Substitutions in a nanobody designed against UPF0102 protein DCY57_08090

The target is UPF0102 protein DCY57_08090, from Bacteroidota.

Target sequence: MPSKTQHKGSVGEHLVAKWLQEKGYLLLESNYRYLKAEIDLIMIQPPQRGGPVGDLVFIEVKWRRHADFAPPEAAVTLAKQRRLIQAAAAFMRERRLEASCCQFDVIALTGEGASLSIEHYESAFLG

Starting nanobody, numbered sequentially along the chain: QVQLVESGGGLVQAGGSLRLSCTASGRVSNIFAMAWFRQAPGKEREFLATVYVIFNSIYYMDSVKGRFTISRDKGKNTVYLQMDSLKPEDTAVYYCTAGERYNPDKLYWGQGTQVTVSS

A model of the two together, with the target as the first chain:
């Protein structure tokens, strides 16, 4: 089942990236790795409050067998949250964006094909 | 710290085209993004489009997508706004802005350039 999990993971990330791009998000990087962590997607959201700059968003993509109402932060353990925050900081240092605030989102995918649902949890945990 | 100078405005007939330019000077190495706004008489300023100069990525508002194109000359710290299929409702003062990566709440503004589209 590892190959099915890897296949769903990669398919899920591409689908989410495309879904967000149709909403005006700009993809900067996928599968950014730093130490023991991997950030699934790094994007810039559409400008809010009349522009001109959208927020930098670090995105975790999760597959779920069925929709539930578990808190979004429960999808990412505290240990993983800390590692993702470190990875985001490393990305921002590499690109000289250290003054930017971090926004960490979780996107949950439930189902497949025509019955696929997508839930977007903005600012799911604090960086 | 950063100065922005717009040019290229003027009078044009509906359906015509104009190309605006914005040249940045001063501490340009800190610029994260450059953007275009416009303000028609009696209206609030309207955000049009942003180029993220670090990533060479561009966002357009739906109101101008397909008609307006941002481009840049990296070596000259200049951003262009190509405006095609102009309509009388595009009449406005057009402003260039720039945002810094180390102070994201601070925007630098140009003085603006008038675009007038006659019917």

All structures and effects on binding described here are computed predictions, not measurements.

Q: What does R101Y, in the binder's CDR3, do to the starting design?

A: It gives a much poorer predicted binder. In the parent, meaning the best design so far, Arg101 rests against the target's Arg96 although both are positively charged. Tyrosine removes that apparent repulsion, yet the design cannot be placed reliably on the target. Neighbouring like charges are not necessarily a flaw.

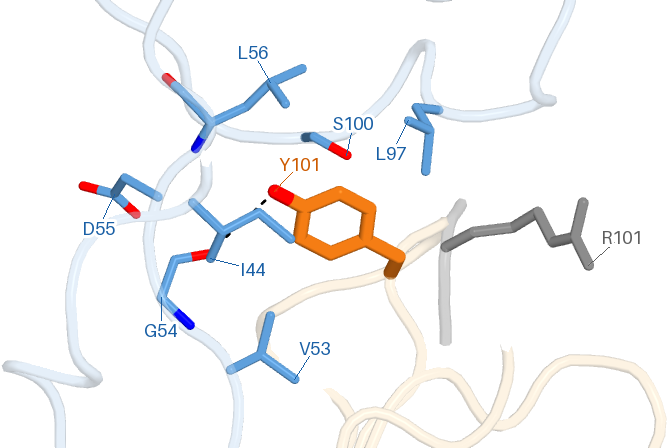
R101Y, with the old side chain in gray, the new one in orange, and target residues including Ile44, Val53 and Leu97 in blue. These views use one predicted model apiece and draw its polar contacts as dashes; the text counts only contacts that most of the models share.

Q: How does F55I, in CDR2, fare?

A: It ranks far lower than the parent. Phe55 lies on a hydrophobic patch made of the target's Leu28, Ile44 and Leu97. Isoleucine is also hydrophobic, but yields no dependable binding arrangement, which suggests that the reach or flat face of the ring matters.

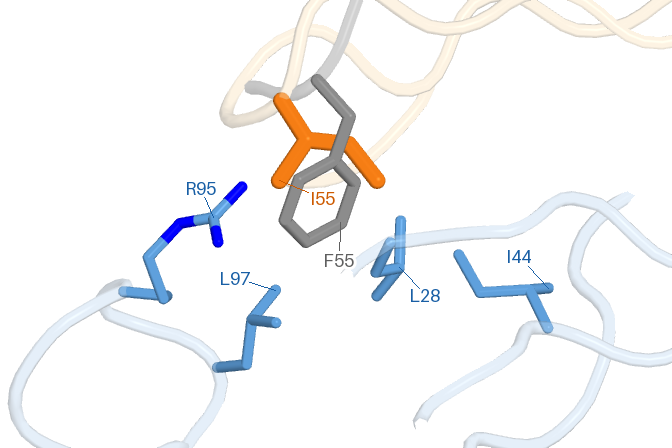
F55I with target residues Leu28, Ile44, Arg95 and Leu97.

Q: What happens with R101Q?

A: The substitution is predicted to be deleterious. Glutamine offers a flexible polar side chain with no charge to oppose the target's Arg96, but the binder's position becomes uncertain. Arginine's length or charged tip may supply something that glutamine lacks.

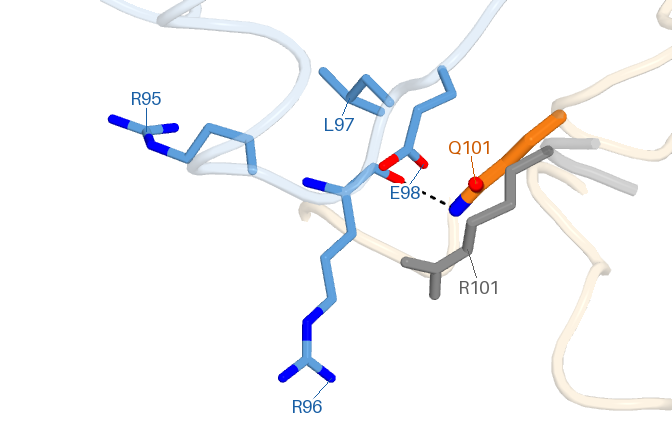
R101Q with the target's Arg95 through Glu98.

Q: How does F55Q compare with the parent?

A: It ranks lower, with no clear docking position. A polar amide is probably a poor substitute for an aromatic ring against the target's Leu28, Ile44 and Leu97. Isoleucine costs even more, however, so hydrophobicity alone does not explain this position.

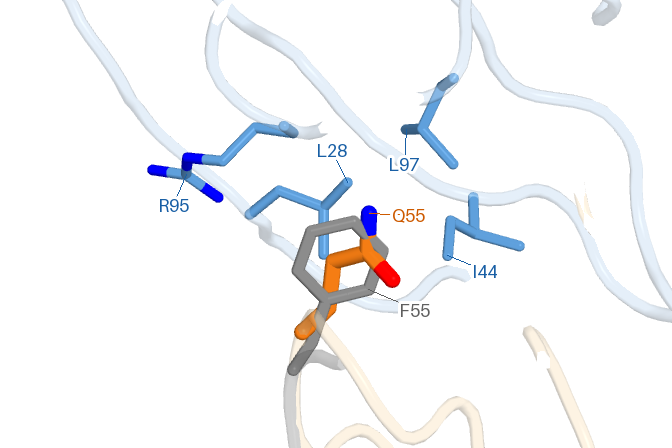
F55Q laid onto the parent's pose, with target residues Leu28, Ile44, Arg95 and Leu97.

Q: What is the effect of T50S, in CDR2?

A: It is predicted to be strongly deleterious. Thr50 both hydrogen bonds to the backbone of the target's Pro52 and presses against that residue. Serine keeps the hydroxyl but drops the methyl group, and no reliable complex emerges. The methyl may fill space or hold the hydroxyl in position.

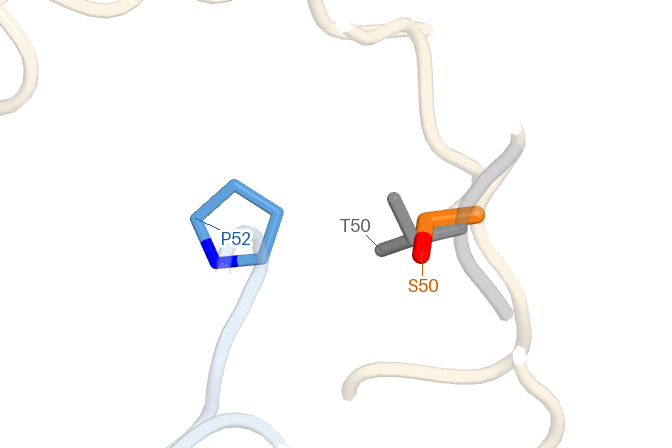
T50S laid onto the parent's pose, beside the target's Pro52.

Q: Where does R101W rank?

A: Far lower than the parent. Tryptophan offers a broad surface that could in principle stack on the target's Arg96, but the design has no trustworthy pose. With tyrosine, glutamine and tryptophan all ranking lower, the preference seems to be for arginine itself, for reasons the contacts do not reveal.

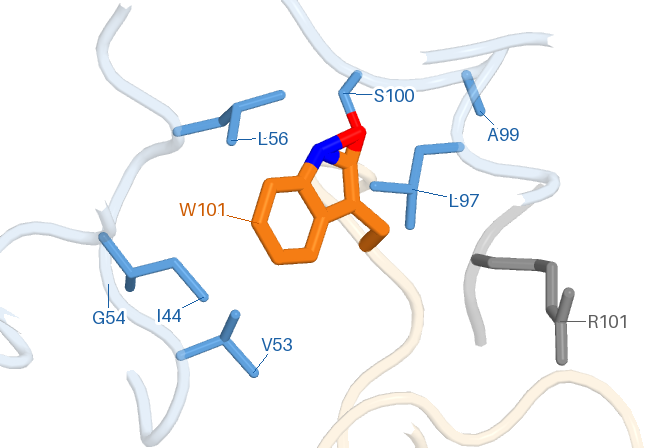
R101W with target residues including Ile44, Val53, Leu97 and Ala99.

Q: What does Y52F, in CDR2, do?

A: It makes a much poorer predicted binder. Tyr52 sets its ring against the target's Leu26, Ile44 and Val53, and hydrogen bonds to the backbone of Gly54. Phenylalanine lacks only the hydroxyl, yet the docking becomes unreliable. A polar tip apparently suits this spot, where hydrophobic side chains meet exposed backbone.

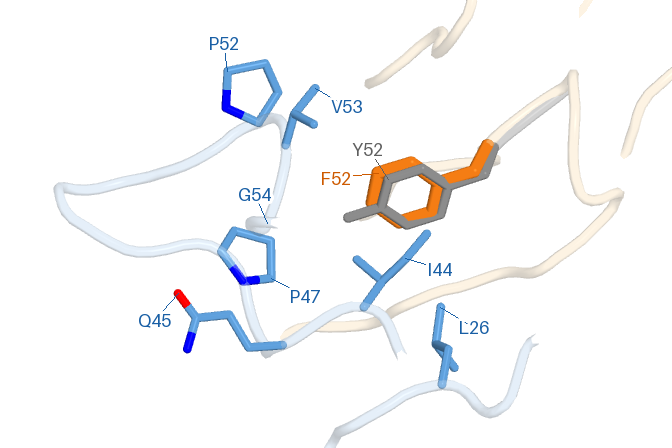
Y52F laid onto the parent's pose, with target residues including Leu26, Ile44, Val53 and Gly54.

Q: How does Y59R, also in CDR2, turn out?

A: It ranks far lower. Tyr59 lies against the target's Pro46 and Pro47, and aromatic faces generally pair well with proline rings. Arginine substitutes a flexible, charged chain and leaves the complex ill defined, plausibly because that pairing is gone.

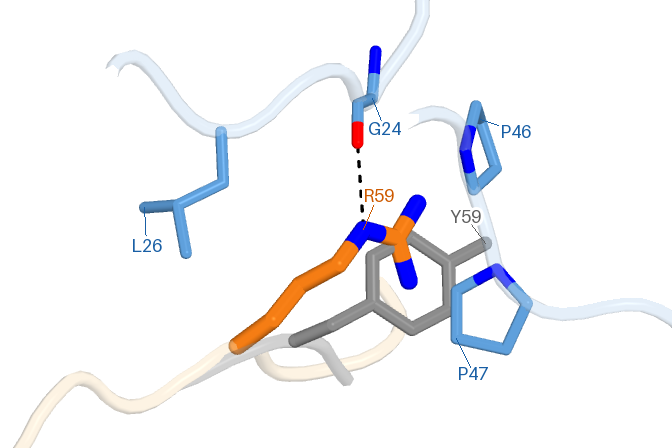
Y59R with target residues Gly24, Leu26, Pro46 and Pro47.

Q: What comes of T50Y?

A: It is predicted to be strongly deleterious, and the binder finds no convincing placement. Tyrosine has a hydroxyl too, but carries it at the far end of a bulky ring. It probably cannot reproduce threonine's close fit to the target's Pro52.

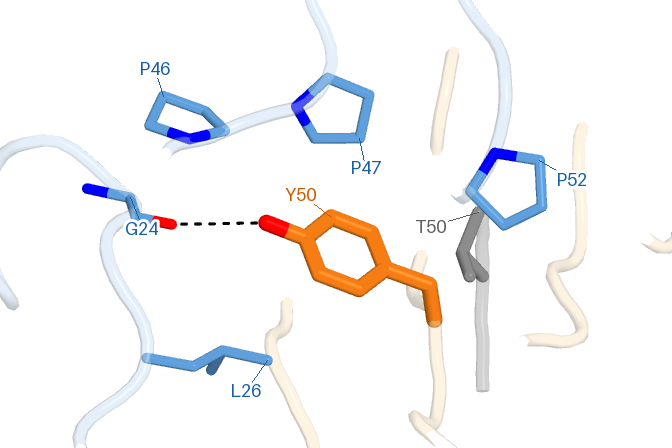
T50Y with target residues including Leu26, Pro46, Pro47 and Pro52.

Q: How does D105N, in CDR3, fare?

A: It is a better predicted binder and becomes the parent. Neither Asp105 nor Asn105 touches the target consistently at this stage, and the binder's Phe47 loses its contact with the target's Gly50, so the contacts do not explain the gain. Removing a negative charge at nearly constant size might alter the loop's shape or its electrostatics.

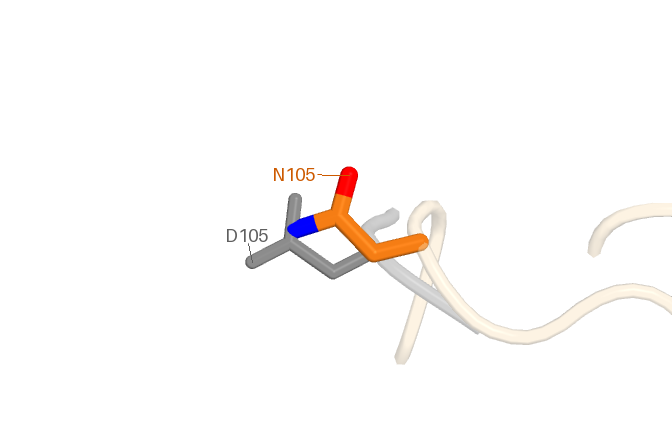
D105N, with no target residue close enough to be drawn.

Q: What is the effect of adding N30D, in CDR1?

A: It is predicted to be neutral and is not carried forward. Asn30 only grazes the target's Arg96. Aspartate could in principle form a salt bridge there, but makes no lasting target contact. Elsewhere, the binder's Phe47 regains its contact with the target's Gly50.

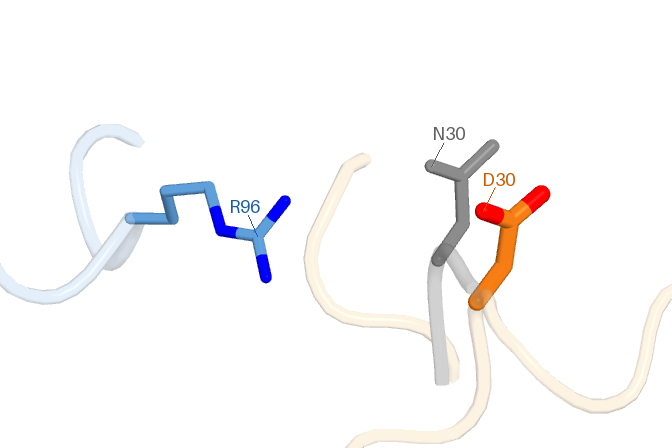
N30D with the target's Arg96.

Q: Where does T50R rank?

A: Far lower than the parent, with no dependable pose. Arginine replaces the compact residue that grips the target's Pro52 with a long, charged one. Since smaller serine and larger tyrosine also rank far lower, the site appears to need threonine's particular size and shape.

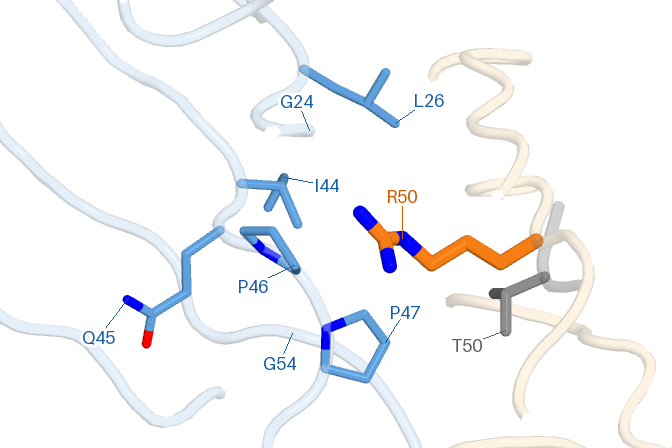
T50R with target residues including Leu26, Ile44, Pro47 and Gly54.

Q: What happens with Y59I?

A: The design is a much poorer predicted binder. In this parent, Tyr59 covers the target's Gly24 as well as Pro46 and Pro47, whereas with isoleucine the binding mode is unresolved. A charged and an aliphatic replacement now fare alike, pointing to a need for tyrosine's broad ring.

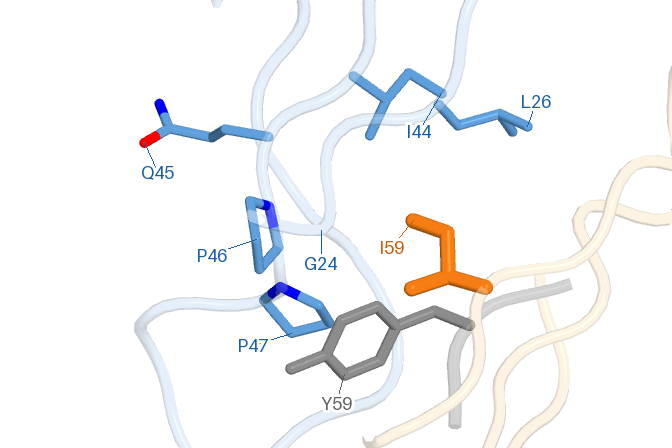
Y59I with target residues including Gly24, Pro46 and Pro47.

Q: How does F55Y compare with the parent?

A: It ranks higher and is carried forward with D105N. Phe55 touches the target's Leu28, Ile44 and Leu97, while Tyr55 lies on Leu26 and Leu28. Other contacts shift too: the binder's Phe32 reaches the target's Ile44, its Pro104 meets the target's Val53, and its Arg101 hydrogen bonds to the target's backbone at Arg95.

Unlike isoleucine and glutamine, tyrosine keeps the ring, and its hydroxyl may encourage this new seating. The hydrogen bond from the binder's Tyr52 to the target's Gly54 disappears, so that bond alone may not explain the cost of Y52F.

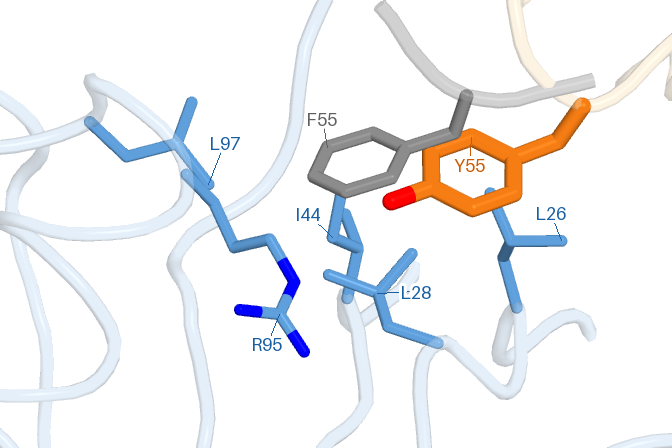
F55Y with target residues Leu26, Leu28, Ile44, Arg95 and Leu97.

Q: What does Y102P, in CDR3, do?

A: It is predicted to be beneficial, and this design becomes the parent. Tyr102 hydrogen bonds to the target's Arg96 and leans on Arg96 and Glu98. Pro102 instead sits against the target's Ala99, with a hydrogen bond between their backbones, while the binder's Arg101 gains contact with the target's Leu97. Proline has no backbone NH, so its carbonyl must be the acceptor. Its ring may hold the loop in a shape that presents that carbonyl well.

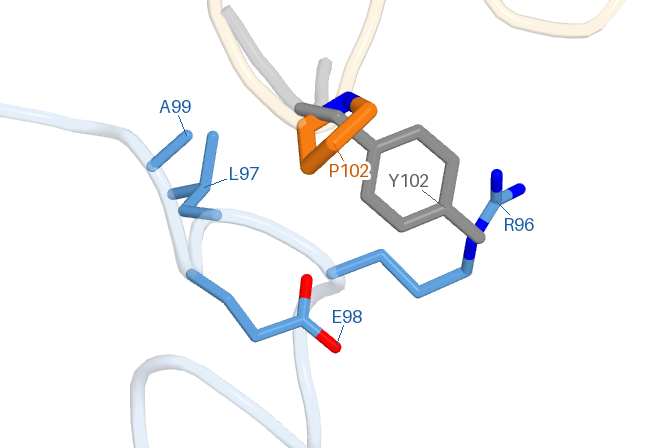
Y102P with target residues Arg96, Leu97, Glu98 and Ala99.

Q: How does P102G turn out?

A: It ranks lower, so proline stays. Gly102 makes its backbone hydrogen bond with the target's Arg96 instead of Ala99, and the binder's Arg101 and Pro104 both lose contact with the target's Leu97. Glycine is the most flexible residue, so this fits the idea that proline helps by positioning the loop.

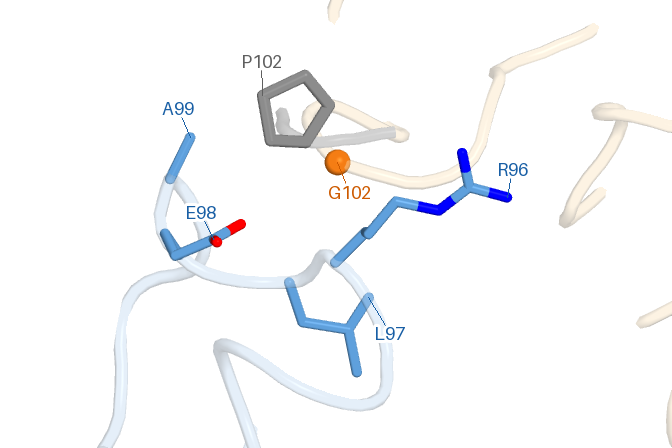
P102G with target residues Arg96, Leu97, Glu98 and Ala99.

The best design overall is F55Y+Y102P+D105N, a far better predicted binder than the start, with a confidently modelled interface.

Final sequence: QVQLVESGGGLVQAGGSLRLSCTASGRVSNIFAMAWFRQAPGKEREFLATVYVIYNSIYYMDSVKGRFTISRDKGKNTVYLQMDSLKPEDTAVYYCTAGERPNPNKLYWGQGTQVTVSS

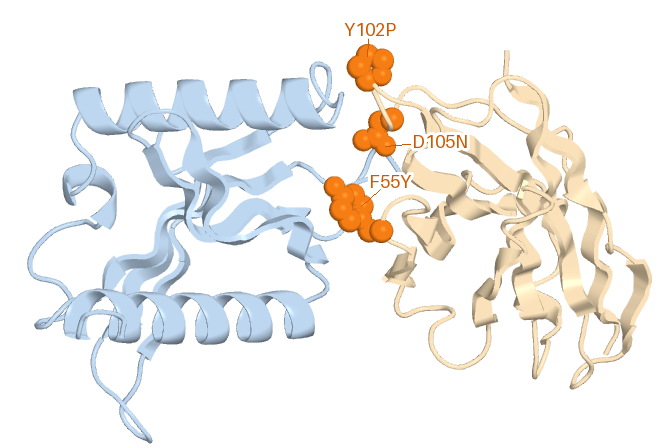
The whole final complex, with the target in pale blue, the binder in pale orange and the side chains that differ from the start as orange spheres.

The predictions favor a binder that encloses the target's proline-rich loop and covers the hydrophobic surface beside it. The target's Pro52 is surrounded by the binder's Ala35, Phe37, Phe47, Thr50 and Leu107. Of these, only position 50 is varied, and it favors threonine, small and branched with a hydroxyl for the target's backbone. CDR2 also favors three tyrosines: Tyr52 on the target's Leu26, Ile44 and Val53, Tyr55 on its Leu26 and Leu28, and Tyr59 on its Gly24, Pro46 and Pro47.

In CDR3, the predictions favor arginine at 101 against the target's Arg96 and Leu97, and proline at 102 against its Ala99. They prefer neutral asparagine to aspartate at 105, and in the final model Asn105 touches the target's Gly51 and Val53 and hydrogen bonds to the Val53 backbone. They disfavor resizing Thr50, removing the hydroxyl of Tyr52, giving up the rings at 55 or 59, loosening position 102 with glycine, and replacing Arg101 merely because a like charge is nearby.